A minibinder against a CYTH domain-containing protein

The binder covers a patch of this CYTH domain-containing protein where several strands lie beside a helix. Aliphatic and aromatic side chains make up much of the surface, and the helix also presents glutamates and an asparagine. All structures and binding outcomes here are computed predictions, not experimental measurements.

The target sequence is: MAVEIERKFLVKRELWAAVNSSNSIGIRQAYLSDQPDKTIRVRTAGNKGYLTIKGMAKGITRAEFEWEIPVEEAHELIDNFCSEVIEKTRHYVFFQQKRWEVDEFRGSNHGLLVAEIELQSEDENFEKPAWIGEEVTHDIRYLNSQLIRNPYQQWPK

The starting binder, 65 residues long, is: RRKRYRRIKFSFYFDSKEDMRKMRELFKKLFKKLSKEDEAEFKSKEQEDKKNGGYELEIELKIKV

The two are predicted to dock like this:
């Protein structure tokens, strides 16, 4: 199992609007179970579905089992057995030879625009595109598991 | 040879028997392919909670590691 190192940022929407992002996919994500030691997640990404089971974390790592499932069955699980769903469009953008993922949220999280970059090490240097704003890497409110329980539209203003 | 498995048990609770069985059949279908490939085994138990009303679906997965 690889350990992922990611940095997460808010996006300056006015500047992002000028970016041509032709490479994107639709994502739906929801949870069948939110037990602390056993998480069951269903996700669709484009025409593919995934079922993920995560065990209890050990330090910064967590046992994870993931299977591709028929996308129509993933939709059925989400639609019939999950009360809350994360829906977003993920845009892939390259800037100075590094790939950024920009998530544009819909529904209960409408208005939220978050960028991520995956790094090879915690101290890897990278340049920030002009549309990158405040870093929120350690702000737990932006975790998908938290956004499903406390959607952006319900945050204090 | 990899004969090690992890066992994961979890439960879902339903107000209707129909929803309980719909989820059971969806999980059974999803794991049927994995069982043929010796990647996972699926077992389930259905129980009615006569004291409080409702239905429990207990699922046990035996997952190859």
């Amino acid at each position: 199992m690889a350990v992922e190192i990611e940095r997460k940022f808010l996006v300056k929407r006015e500047l992002w609007a000028a970016v041509n992002s032709s490479n994107s996919i639709g994502i739906r994500q929801a949870y069948l179970s939110d037990q602390p030691d056993k998480t069951i997640r269903v996700r669709t990404a484009g025409n593919k579905g995934y079922l993920t089971i995560k065990g209890m974390a050990k330090g910064i790592t967590r046992a994870e089992f993931e299977w591709e499932i028929p996308v129509e069955e993933a939709h059925e699980l989400i639609d019939n057995f999950c009360s809350e769903v994360i829906e977003k469009t993920r845009h892939y953008v390259f800037f100075q030879q590094k790939r950024w993922e920009v998530d544009e949220f819909r529904g209960s999280n409408h208005g939220l625009l978050v960028a991520e970059i995956e790094l090879q090490s915690e101290d890897e240097n990278f340049e920030k595109p002009a549309w990158i704003g405040e870093e929120v890497t350690h702000d737990i409110r932006y975790l998908n598991s938290q956004l499903i329980r406390n959607p952006y539209q319900q945050w204090p203003k | 040879r990899r004969k090690r498995y992890r066992r994961i048990k979890f439960s879902f609770y339903f107000d209707s028997k129909e929803d309980m069985r719909k989820m059971r059949e969806l999980f059974k279908k999803l794991f049927k392919k994995l069982s043929k490939e010796d990647e996972a085994e699926f077992k389930s138990k259905e129980q009615e909670d006569k004291k409080n009303g409702g239905y429990e679906l207990e699922i046990e997965l035996k997952i190859k590691v």

The binder's first strand runs along target Lys38, Ile40 and Leu32. Its helix reaches from target Phe81 to Trp67, and its third strand ends near target Phe65. Each trial alters the working design, meaning the best one so far, and is compared with it.

Trial 1 makes the change L26Y, and computed binding goes down. Leu26, on the binder's helix, rests against target Glu76, Leu77 and Phe81. The variant cannot be placed reliably, but a tyrosine may be too bulky for the space between the helices. Leucine stays.

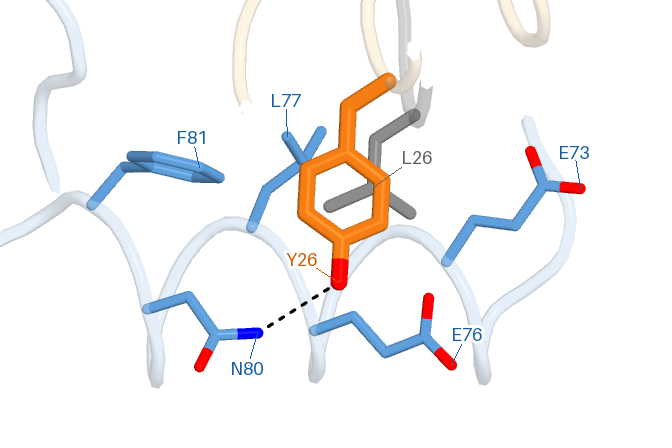
L26Y near target Glu76, Leu77 and Phe81, with the old side chain gray, the new one orange and target residues blue. Here and below, any dashes link polar atoms that lie close in one sampled model; the text counts only contacts that most of the models share.

With M23S in trial 2, the modelled interface deteriorates sharply. Met23 of the binder's helix lies against target Phe81. No trustworthy complex emerges with serine, which is probably too short and polar to replace that hydrophobic contact.

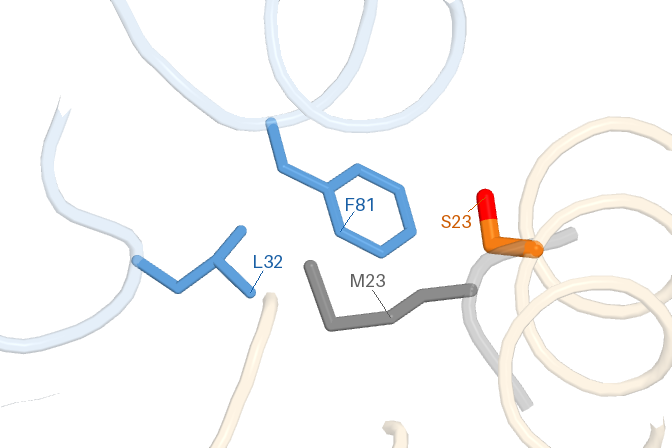
M23S beside target Leu32 and Phe81.

Trial 3, L61K, scores far below the working design. Leu61, on the binder's third strand, only grazes target Ile53, and the variant's placement is uncertain, so the contacts do not explain the loss. Lysine might disturb the binder's own core.

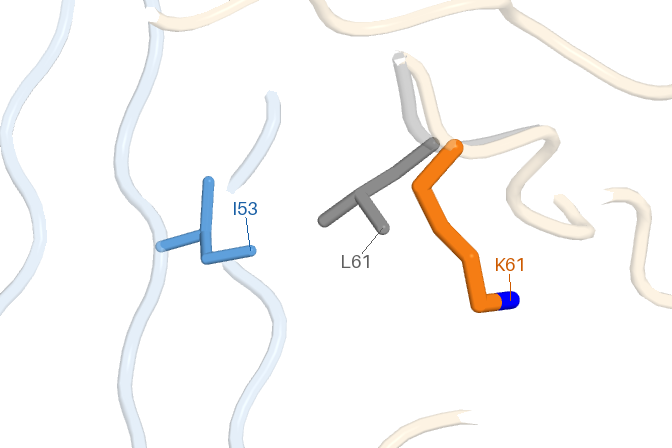
L61K with target Ile53.

In trial 4, K29Y lowers computed binding. Lys29 on the binder's helix leans on target Glu73 and forms a salt bridge with it. Tyrosine cannot supply the positive charge, a plausible cause, although there is no dependable structure to inspect.

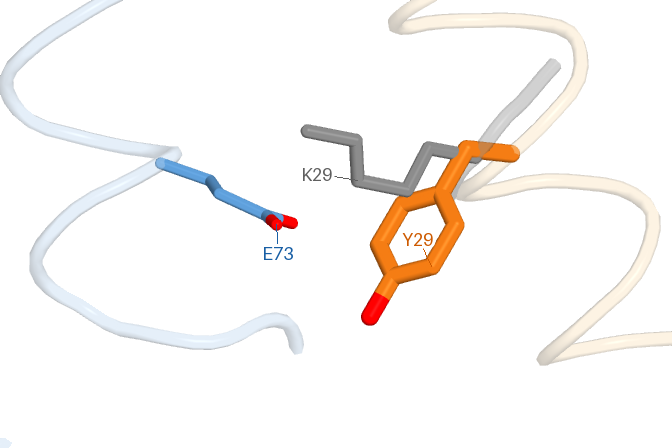
K29Y next to target Glu73.

Trial 5 tries M23Y, which scores below the working design. An aromatic ring might seem a good replacement for methionine against target Phe81, but the binder takes no well-defined position. Either the ring's bulk or its hydroxyl could be responsible.

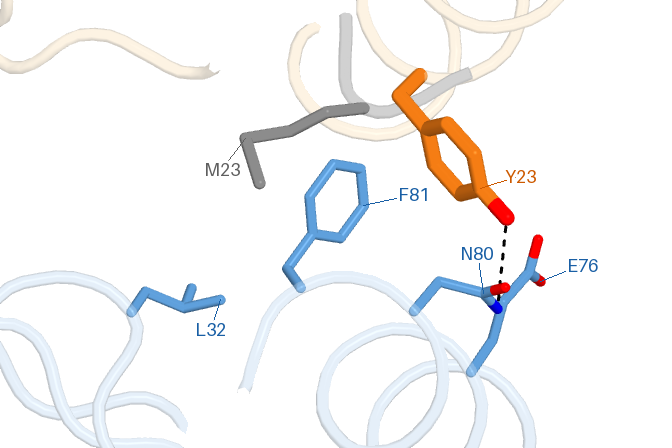
M23Y among target Leu32, Glu76, Asn80 and Phe81.

Trial 6 combines K9F and F27Y, and computed binding goes down steeply. Binder Lys9 makes a backbone hydrogen bond to target Lys38, while binder Phe27 contacts target Leu32. Burying a hydroxyl there could be costly, but the complex is uncertain and neither change is tested alone. The starting sequence remains the working design.

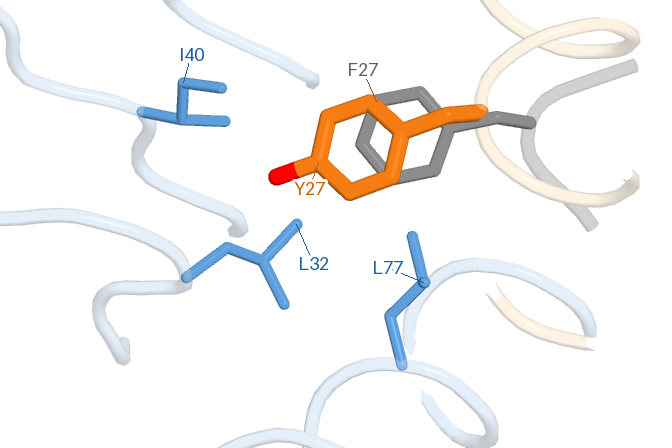
F27Y with target Leu32, Ile40 and Leu77.

Trial 7 brings in M23F, and the modelled interface improves. Where methionine meets only target Phe81, phenylalanine also reaches Leu32 and Leu77, spanning strand and helix. Binder Phe10 and Phe12 pick up target Ser33, although binder Arg6 and Ile8 leave target Phe65 and binder Lys22 loses its hydrogen bond to target Asn80. Given the serine and tyrosine results, the site seems to prefer a large, wholly nonpolar side chain. M23F is carried forward.

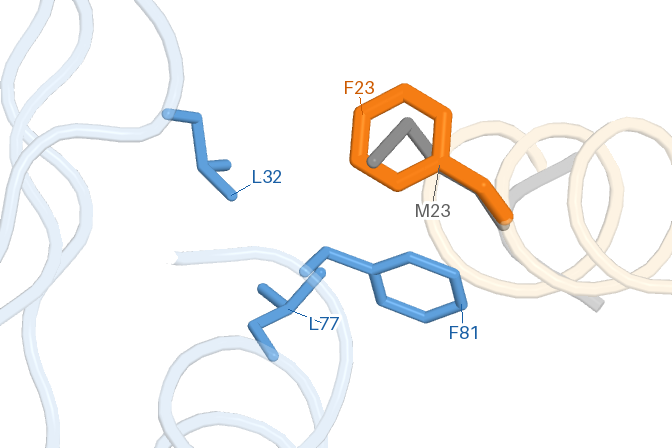
M23F amid target Leu32, Leu77 and Phe81.

F23V, in trial 8, scores far below the new working design. The variant has no reliable placement. Valine is hydrophobic but presumably too short to span target Leu32, Leu77 and Phe81, and its branching suits a helix poorly.

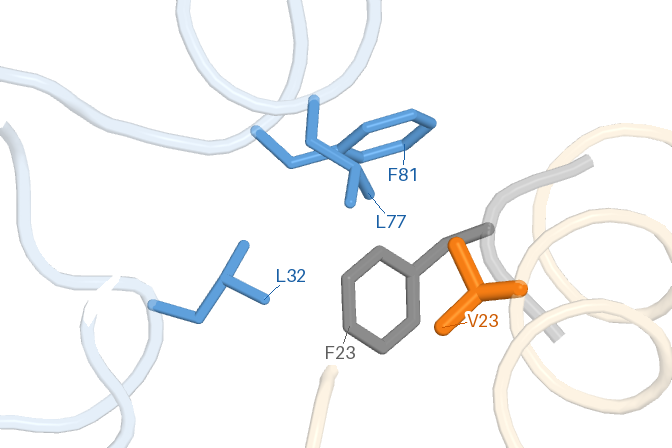
F23V with target Leu32, Leu77 and Phe81.

Trial 9 makes K22R, and computed binding goes up. On the binder's helix, arginine keeps the lysine's contact with target Phe81 and adds a salt bridge to target Glu76. Its longer reach and broad charged tip probably allow the pairing. K22R joins the working design.

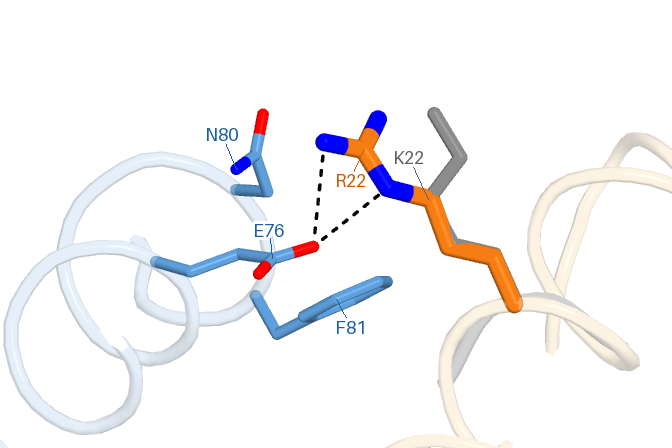
K22R near target Glu76, Asn80 and Phe81.

In trial 10, F10N makes the modelled interface deteriorate greatly. Phe10, on the binder's first strand, covers target Ser33, Lys38, Thr39, Ile40 and Ile53. Asparagine hydrogen-bonds to Lys38 and still touches Ile40, but gives up the rest. The polar bond apparently cannot repay the loss of the ring's broad packing.

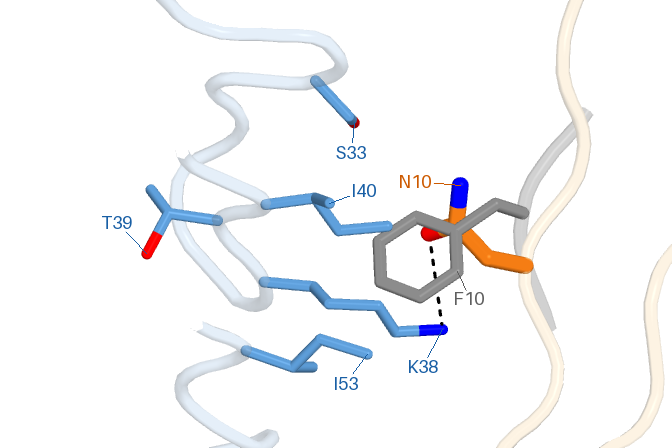
F10N with target Ser33, Lys38, Thr39, Ile40 and Ile53.

Trial 11, L26M, scores below the working design. Methionine meets target Glu73, Glu76 and Leu77, just as leucine now does. Elsewhere, however, binder Arg22 loses its salt bridge to target Glu76, and binder Lys29 and Leu61 lose packing against target Glu73 and Ile53, respectively. The longer, more flexible side chain may unsettle its neighbours.

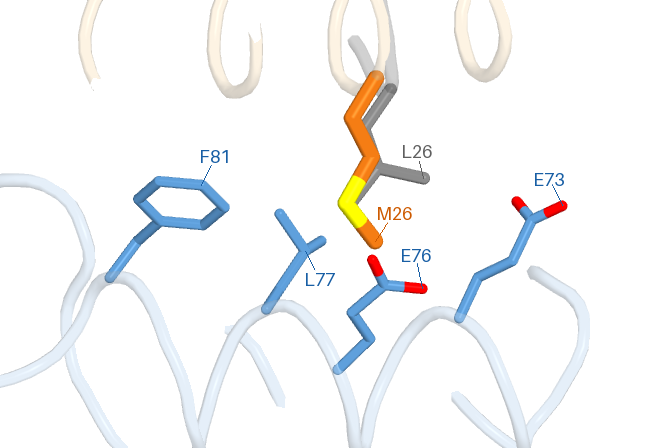
L26M beside target Glu73, Glu76, Leu77 and Phe81.

Trial 12 pairs L30I with K64P, and computed binding goes down. Binder Ile30 keeps leucine's contacts with target Ile69 and Glu73 and adds Leu77, while binder Phe31 loses target Leu51. Position 64 only brushes target Phe65 with either residue. The contacts offer no clear explanation; a branched isoleucine in the helix or a proline in the strand could each strain the binder.

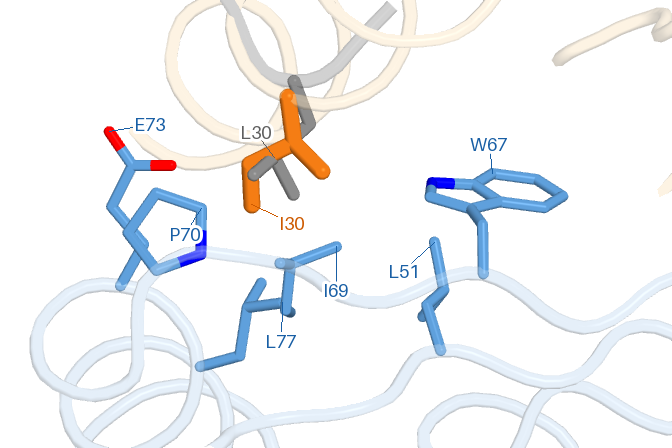
L30I among target Leu51, Trp67, Ile69, Glu73 and Leu77.

With F10S and L34H together, trial 13 scores far below the working design. Binder Ser10 hydrogen-bonds to target Ser33 and touches Lys38, but no longer reaches Thr39, Ile40 or Ile53. Binder His34 sits against target Trp67 as leucine does. Losing the ring is the likelier cause, in view of F10N, though histidine may contribute.

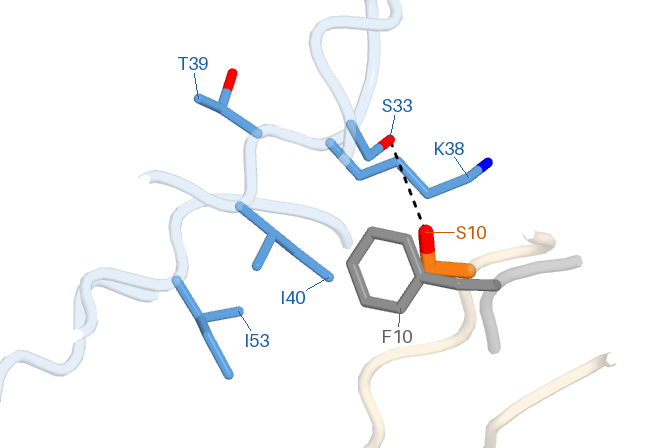
F10S near target Ser33, Lys38, Thr39, Ile40 and Ile53.

Trial 14 introduces F14I and F31M, and the modelled interface deteriorates severely. Phe14 on the binder's first strand contacts target Phe81, and Phe31 on its helix contacts target Leu51. Without these rings the binder cannot be positioned with confidence. Hydrophobicity alone may not replace their shape, but the two effects cannot be separated.

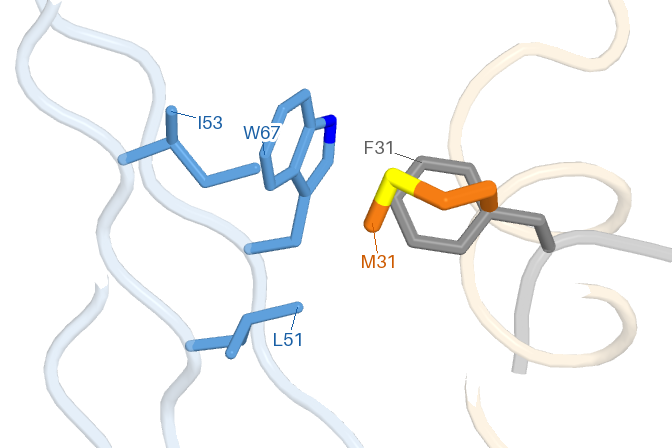
F31M with target Leu51, Ile53 and Trp67.

Trial 15 combines R6F and D19R, and computed binding goes up. Arg6, on the binder's first strand, merely skims target Met56, Ala63 and Phe65, whereas phenylalanine settles against Gly55, Ala57, Ala63 and Phe65. The small residues there plausibly leave room for a flat ring. On the binder's helix, Asp19 hardly reaches target Phe81, while arginine hydrogen-bonds to the backbone of target Asn80. Binder Phe27 and Leu30 also take over target Leu51 from binder Phe31, and Leu30 gains a backbone hydrogen bond to target Trp67. Both changes are kept, and neither can be credited alone.

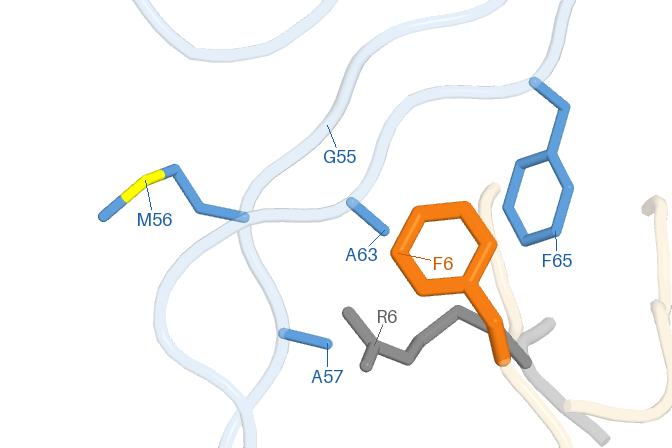
R6F beside target Gly55, Met56, Ala57, Ala63 and Phe65.

In trial 16, F12Y and R22I send computed binding down sharply. Binder Tyr12 stays on target Leu32 and hydrogen-bonds to its backbone but leaves Ser33, and neighbouring binder Phe10 loses target Ser33, Lys38 and Thr39. Binder Ile22 still touches target Phe81 but cannot pair with Glu76. The disturbed strand packing, the missing salt bridge or both may be responsible, and neither change is kept.

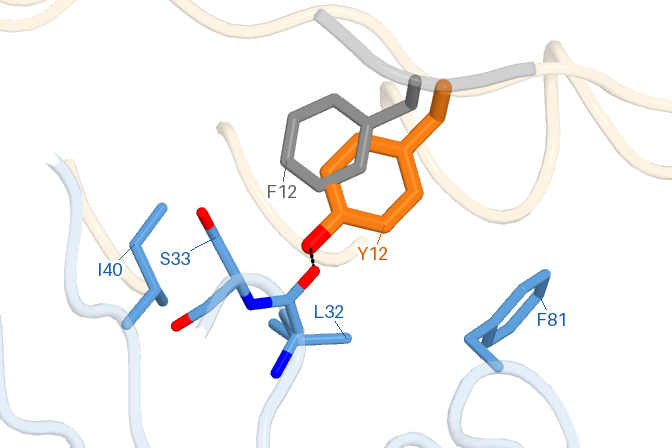
F12Y with target Leu32, Ser33, Ile40 and Phe81.

The best design overall comes from trial 15 and carries R6F, D19R, K22R and M23F. It scores far above the start, with a confidently predicted interface.

Its sequence is: RRKRYFRIKFSFYFDSKERMRRFRELFKKLFKKLSKEDEAEFKSKEQEDKKNGGYELEIELKIKV

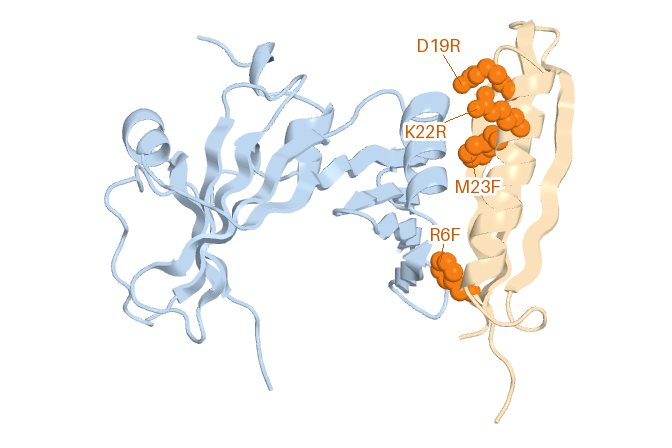
The whole final complex, with the target pale blue, the binder pale orange and side chains that differ from the start as orange spheres.

For this target, the predictions favor a broad nonpolar face rich in phenylalanine. The clearest cases are binder Phe10, over target Ile40 and Ile53, and binder Phe23, between target Leu32, Leu77 and Phe81. Leucine is preferred to methionine or tyrosine at binder position 26, and to lysine at 61. Binder Phe6, Phe12, Phe14, Phe27, Leu30, Phe31 and Leu34 extend the face, though the evidence for them comes from paired changes.

Along the target's helix, the predictions favor long, positively charged side chains: binder Arg22 for target Glu76, binder Lys29 for target Glu73 and, less certainly, binder Arg19 for the backbone of target Asn80. They disfavor shrinking the central rings, trading their packing for a hydrogen bond, or removing the salt bridges. Tyrosine also calls for caution, since every variant that introduces one has lower computed binding, even at position 23, where phenylalanine raises it.